Scientist: The target is a BFD-like [2Fe-2S]-binding domain-containing protein from a Candidatus Rokubacteria bacterium.

Its sequence is: MSRTIDAEARRIPLVRIPGGPMPSRDAALIEDLLEGAPLCANCIVRGTGMQQRRLNEALPDLIGALRIASELGACGACLKQTVVHRLAPAA

The starting nanobody, numbered sequentially along its chain, is: QVQLQESGGGLVQPGGSLRLSCAASGRTSGIYSWSWFRQAPGKEREFVAVAVFVLGLTFYADSVQGRFTVSRDDAKNTVYLQMNSLKPEDTAVYYCAIEREEEDGPFYDYWGQGTQVTVSA

The two are predicted to dock like this:
Amino acid sequence: MSRTIDAEARRIPLVRIPGGPMPSRDAALIEDLLEGAPLCANCIVRGTGMQQRRLNEALPDLIGALRIASELGACGACLKQTVVHRLAPAA
Amino acid sequence: QVQLQESGGGLVQPGGSLRLSCAASGRTSGIYSWSWFRQAPGKEREFVAVAVFVLGLTFYADSVQGRFTVSRDDAKNTVYLQMNSLKPEDTAVYYCAIEREEEDGPFYDYWGQGTQVTVSA
């Protein structure tokens, strides 16, 4: 059990103080990837290498925790107009 | 190895309703999203609606918002597009599409053959 985290650091995964909630590894990987641009689910899969099952577990958690938002838009990697995911503003 | 079949198209008067169905068969595991598109003669294919059921997300084109609804049968690989308050501008061939994961990771798009909807007085 460990951690203290600078939640403001854009280039560093979140690390929580001991006894606080721990972000999942999959969620942290997705958030790190999304720092670059909004992405569709396919480009999140390609960028992280995770299987669809893991994506399907991590994305709902991130949405429910308000860490990402979802919208129609252009994917920042493949340019497809589709559902894209982005880091939530103002955190 | 996944096949999509649209059905439910037809001729309807303005203000009427239709329900389109899209049934997936074959290799149906790994479906991530369900979408509807439409194409009127001489126009580009345009987005109508998308559902990502595992995320609880649905989005609609502005032109159909409040009139069209995507739903599914929980026990089936079938998605519906309920179209209410139809207008002549809704006349088009309607296509179902999915994003589906192949075993080696990336999602691929698969399309149905389309069903004609005609809204005419």

Colleague: All structures and binding changes here are computed predictions, not experimental observations.

Scientist: How does I31S in the binder change affinity for the target?

Colleague: It is predicted to lower it. I31, in CDR1, only grazes the target's Q52, and serine does the same. The binder's neighboring Y32 even gains contact with Q52, so the contacts don't explain the decline.

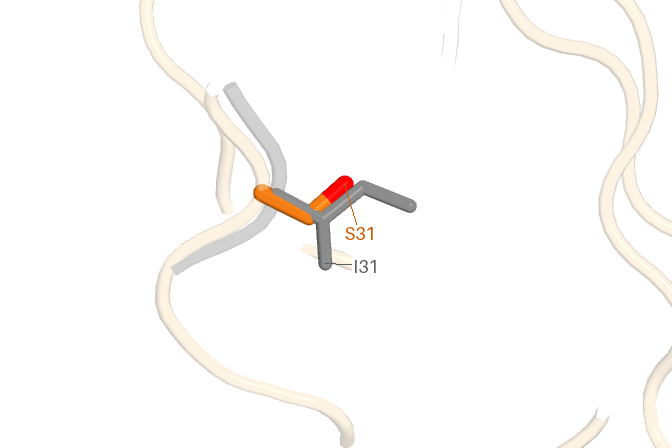
I31S is shown with no target residue near enough to draw; in the close-ups, the old side chain is gray, the new one orange and target residues blue. Throughout, dashed lines are the polar contacts of just the one model drawn; only those that persist from model to model count as bonds in the text.

Scientist: If we introduce F107Y, should we expect the binder to improve?

Colleague: No, expect a decline. F107, in CDR3, rests against the target's A41, N42, V45, Q52 and L55, and its backbone hydrogen-bonds to N42. Tyrosine keeps much of this but loses V45 and L55. The added hydroxyl may fit poorly against those nonpolar side chains, and a new backbone hydrogen bond from the binder's G105 to Q52 apparently doesn't compensate.

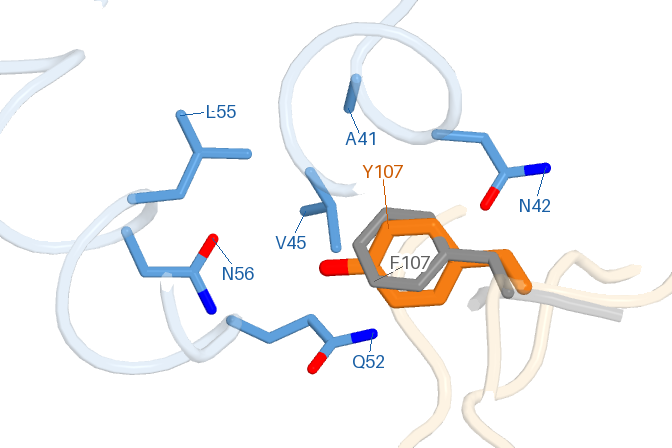
F107Y is shown with target residues A41, N42, V45, Q52, L55 and N56.

Scientist: Can you tell me how binding shifts, if at all, with Y32R?

Colleague: Predicted binding shifts sharply downward. Y32, in CDR1, lies against the target's A41, whereas the arginine candidate has no reliable modelled placement on the target. A flexible, charged side chain is probably a poor replacement for an aromatic ring on this nonpolar spot.

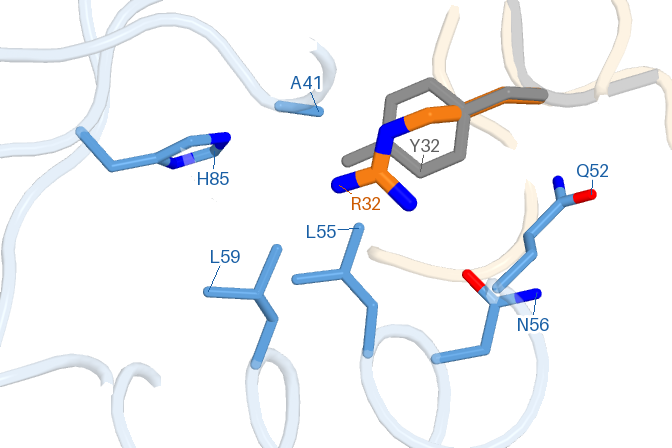
Y32R is overlaid on the earlier design's pose, with target residues A41, Q52, L55, N56, L59 and H85.

Scientist: Does the L55F candidate outperform the best design so far?

Colleague: No, it is predicted to underperform. The binder's L55, in CDR2, nestles against L59, P60 and I63 on a target helix. Phenylalanine keeps L59 and P60 and reaches N56 and H85, but gives up I63. Although the binder's Y32 also gains a hydrogen bond to H85, the broad ring seems to suit this patch less well than leucine does.

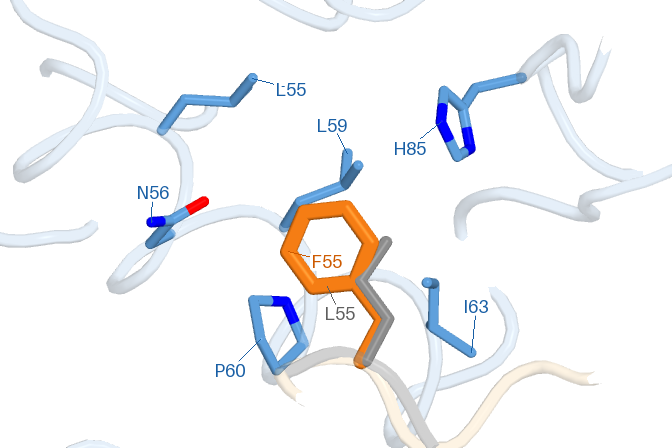
L55F is shown with target residues L55, N56, L59, P60, I63 and H85.

Scientist: Would the binder bind better or worse after I31R?

Colleague: Much worse, according to the prediction, and no dependable pose emerges. Isoleucine's light touch on the target's Q52 doesn't account for so large a drop. Since serine also falls short, isoleucine may help shape CDR1, though that is only an inference.

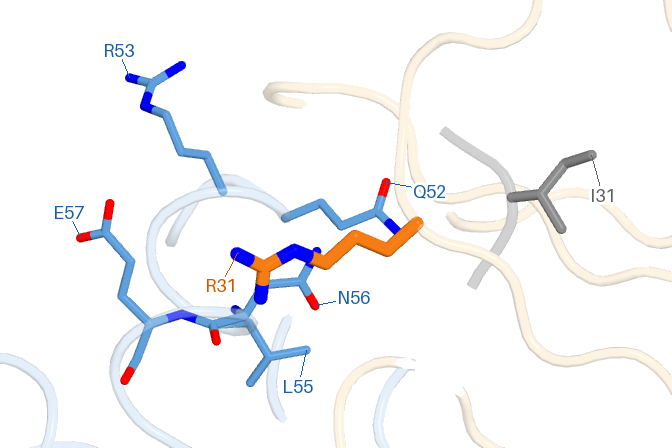
I31R is overlaid on the earlier design's pose, with target residues Q52, R53, L55, N56 and E57.

Scientist: Will the target be bound less tightly after E99D?

Colleague: Yes, less tightly in the model. The CDR3 residues E99 and D109 both form salt bridges with the target's K80. Aspartate at 99 keeps its bridge, but D109 loses its own. Perhaps the shorter side chain draws the lysine into a position that D109 cannot share.

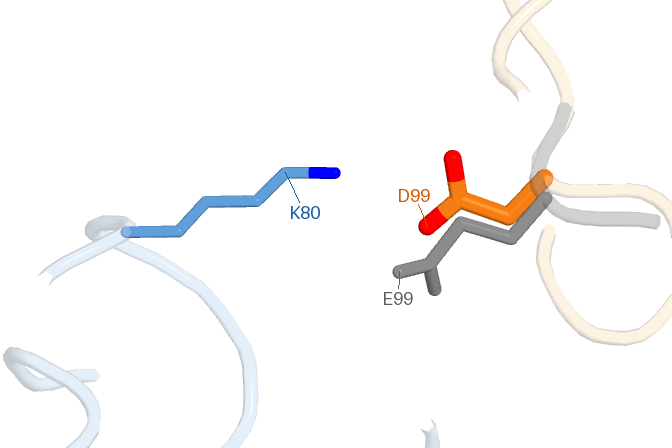
E99D is shown with target residue K80.

Scientist: What does L57N do to affinity?

Colleague: It is predicted to lower it greatly. L57, in CDR2, sits just within reach of the target's I63, S70, V83 and H85. With asparagine, the model cannot settle on a binding arrangement. Loose as leucine's contacts are, a polar amide may be unwelcome beside the hydrophobic I63 and V83.

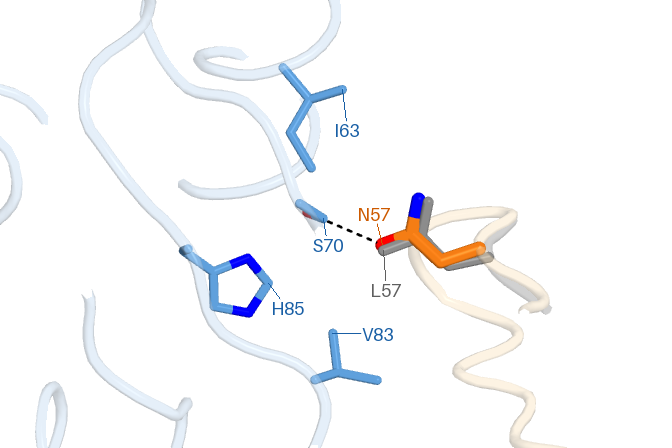
L57N is shown with target residues I63, S70, V83 and H85.

Scientist: Should we expect an improvement from Y32S?

Colleague: No, expect a steep decline. Serine removes the ring that lies on the target's A41, and the resulting complex is too uncertain to read contacts from. Together with arginine, this suggests that binder position 32 needs a broad, largely nonpolar surface.

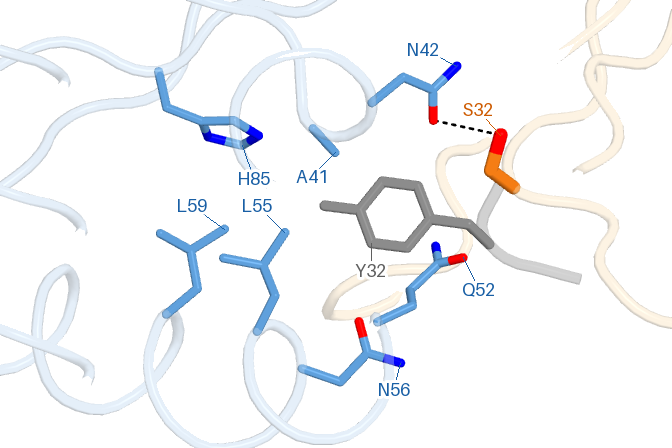
Y32S is shown with target residues A41, N42, Q52, L55, N56, L59 and H85.

Scientist: Which way does binding shift, if at all, with L55T in the binder?

Colleague: Far downward in the prediction, with no trustworthy pose. Threonine is shorter and more polar than leucine, so it probably cannot cover the hydrophobic patch formed by the target's L59, P60 and I63.

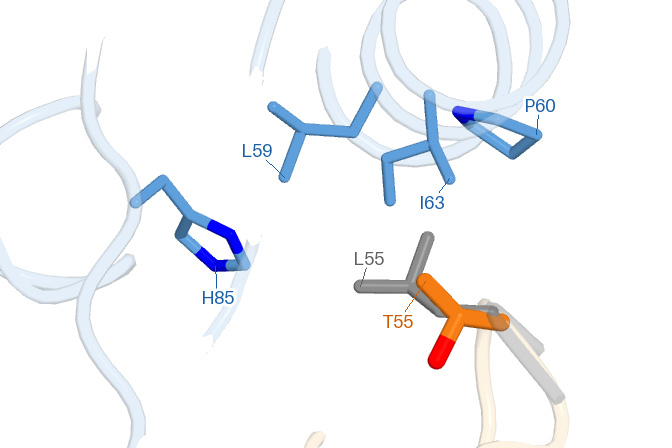
L55T is overlaid on the earlier design's pose, with target residues L59, P60, I63 and H85.

Scientist: Does L57M bind better than the best design so far?

Colleague: Yes, it is predicted to outperform it. Where leucine only skims the surface, methionine settles against the target's I63 and S70. The binder's Y32 also gains contact with the target's Q52 and L55. Methionine's longer, flexible chain plausibly closes a gap while staying nonpolar, unlike asparagine. This candidate becomes the best design so far, and L57M carries forward.

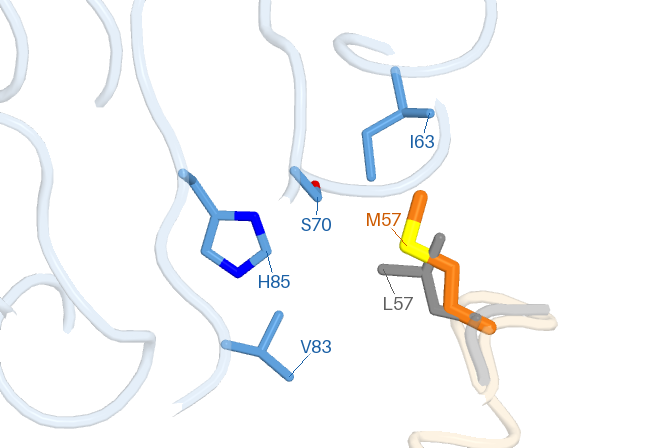
L57M is shown with target residues I63, S70, V83 and H85.

Scientist: Would binding be better or worse after adding E99Y?

Colleague: Better, the prediction says. Glutamate's salt bridge to the target's K80 gives way to tyrosine lying against that lysine, while D109 keeps its bridge. A ring can cover the lysine's hydrocarbon stem, which may be worth more than another negative charge.

Other contacts move too. The binder's V52 meets the target's V83, Y32 hydrogen-bonds to H85, and the backbone of G30 hydrogen-bonds to Q52. Meanwhile, Y32 leaves the target's Q52 and L55, and E101 loses its hydrogen bond to the Q52 backbone. The gain may therefore reflect this wider adjustment. E99Y joins L57M in the best design so far.

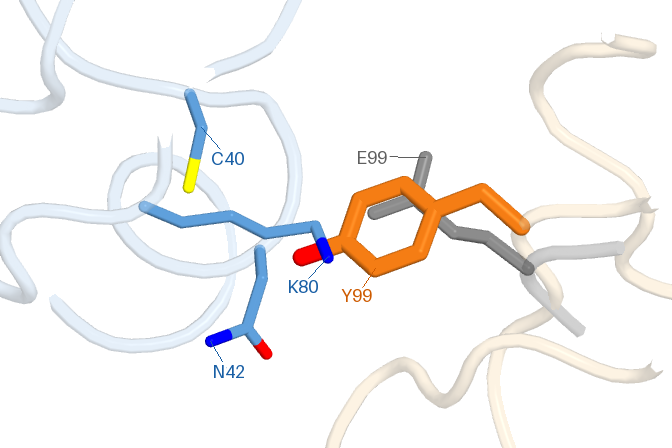
E99Y is shown with target residues C40, N42 and K80.

Scientist: Is the target held less tightly after V54P?

Colleague: Yes, far less tightly by prediction. V54, in CDR2, leans on the target's N56, and the proline candidate yields no convincing complex. Proline restricts the backbone and lacks an amide hydrogen, so it may distort the loop that also presents the binder's L55 and M57.

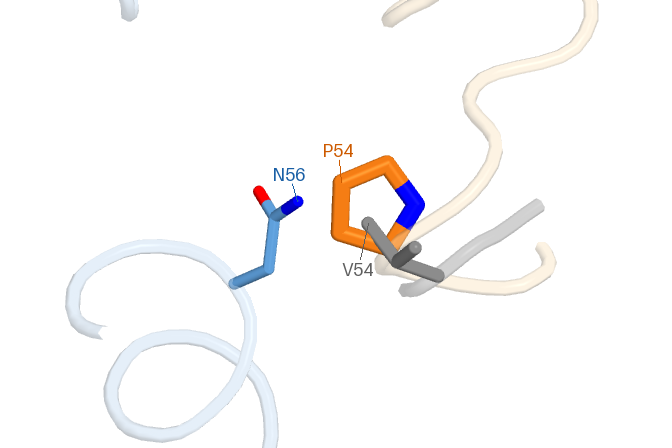
V54P is shown with target residue N56.

Scientist: How does I31Y affect affinity?

Colleague: It is expected to lower it considerably, leaving the binder's placement uncertain. Again, isoleucine's faint contact with the target's Q52 offers no explanation. Small, charged and aromatic replacements all fare worse, which fits a role for I31 in the binder's own structure without proving it.

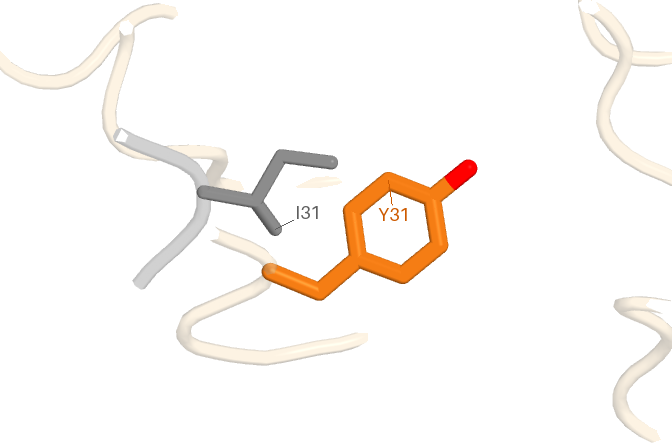
I31Y is shown with no target residue near enough to draw.

Scientist: If we introduce Y32W, should the binder improve?

Colleague: Yes, an improvement is expected. In the best design so far, Y32 touches the target's A41 and hydrogen-bonds to H85. Tryptophan gives up that bond but spreads across the target's A41, L55 and L59, and the binder's Y99 gains contact with N42. The larger ring system probably buries more hydrophobic surface, consistent with the poor showing of serine and arginine. Y32W is kept alongside L57M and E99Y.

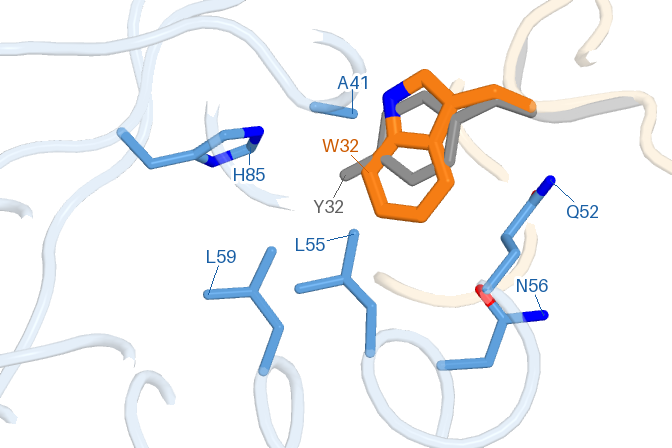
Y32W is shown with target residues A41, Q52, L55, N56, L59 and H85.

Scientist: Can you tell me whether binding shifts with F59N?

Colleague: It shifts strongly downward in the model. The binder's F59, in CDR2, lies across S70, E71, L72 and V83 on the target's strands. With asparagine, no pose can be assigned with confidence. A small polar amide presumably cannot replace the ring's cover over L72 and V83.

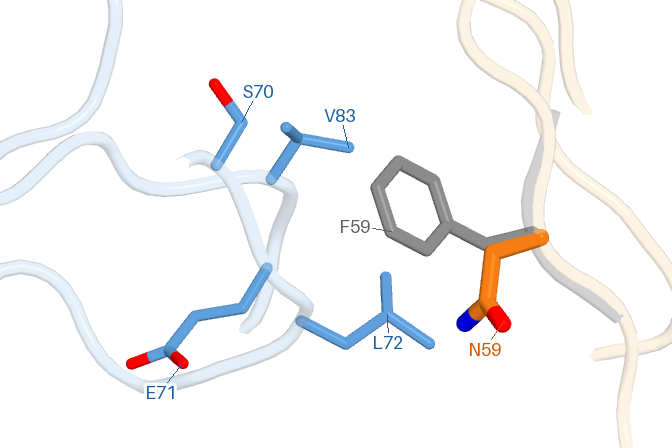
F59N is overlaid on the earlier design's pose, with target residues S70, E71, L72 and V83.

Scientist: Does the L55I candidate outperform the best design so far?

Colleague: No, they are predicted to perform alike. Isoleucine keeps leucine's contacts with the target's L59 and I63 but loses P60, which the binder's V54 picks up. The binder's M57 also slips off I63. A hydrophobic side chain of the same size seems to serve about as well, but with no gain, leucine stays.

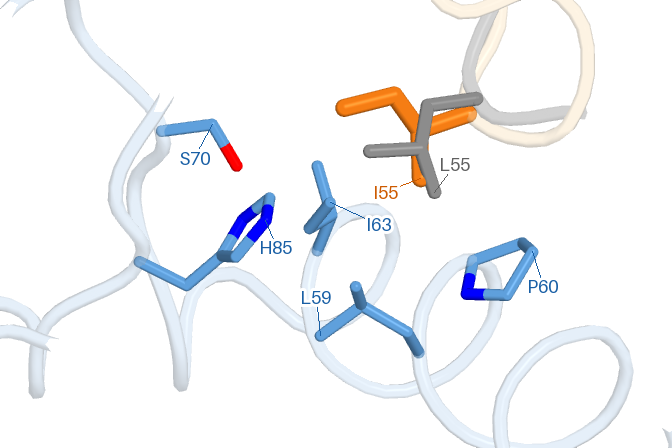
L55I is shown with target residues L59, P60, I63, S70 and H85.

Scientist: Which design is best overall?

Colleague: The one with Y32W+L57M+E99Y. It is predicted to bind far better than the starting nanobody, and its modelled interface is confident.

Its sequence is: QVQLQESGGGLVQPGGSLRLSCAASGRTSGIWSWSWFRQAPGKEREFVAVAVFVLGMTFYADSVQGRFTVSRDDAKNTVYLQMNSLKPEDTAVYYCAIYREEEDGPFYDYWGQGTQVTVSA

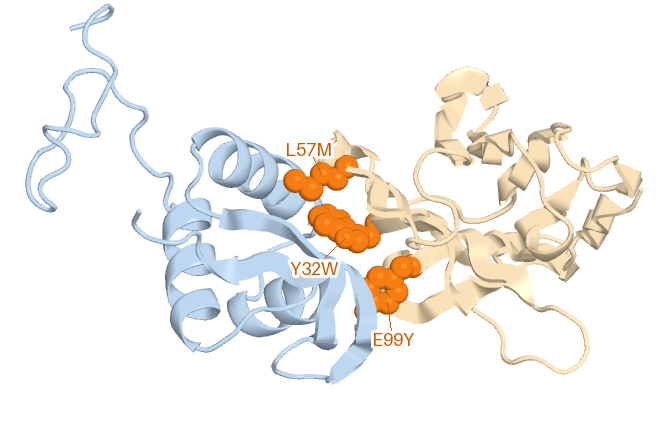
The whole final complex is shown with the target pale blue, the binder pale orange and the side chains that differ from the start as orange spheres.

Scientist: So what does this target want from a binder?

Colleague: The predictions favor well-fitted hydrophobic cover on its helices and strands. On the helices, that means a large aromatic, preferably tryptophan, at binder position 32 over the target's A41, L55 and L59. It also means phenylalanine at 107 against A41, N42, V45 and Q52, and leucine or isoleucine at binder position 55 against L59 and I63. Toward the strands, they favor methionine at 57 against the target's I63 and S70, and phenylalanine at 59 over L72 and V83. The binder's F47, V50 and V52 also touch those strands, though their importance is untested.

At the target's K80, the favored arrangement is tyrosine at binder position 99 beside a salt bridge from D109. The modelled interface also has hydrogen bonds from the binder's G30 and E101 to Q52, and from the F107 backbone to N42.

The predictions argue against small polar residues at binder positions 32, 55, 57 and 59, arginine at 32, phenylalanine at 55, tyrosine at 107, aspartate at 99 and proline in place of V54. They also favor keeping I31, even though it hardly meets the target.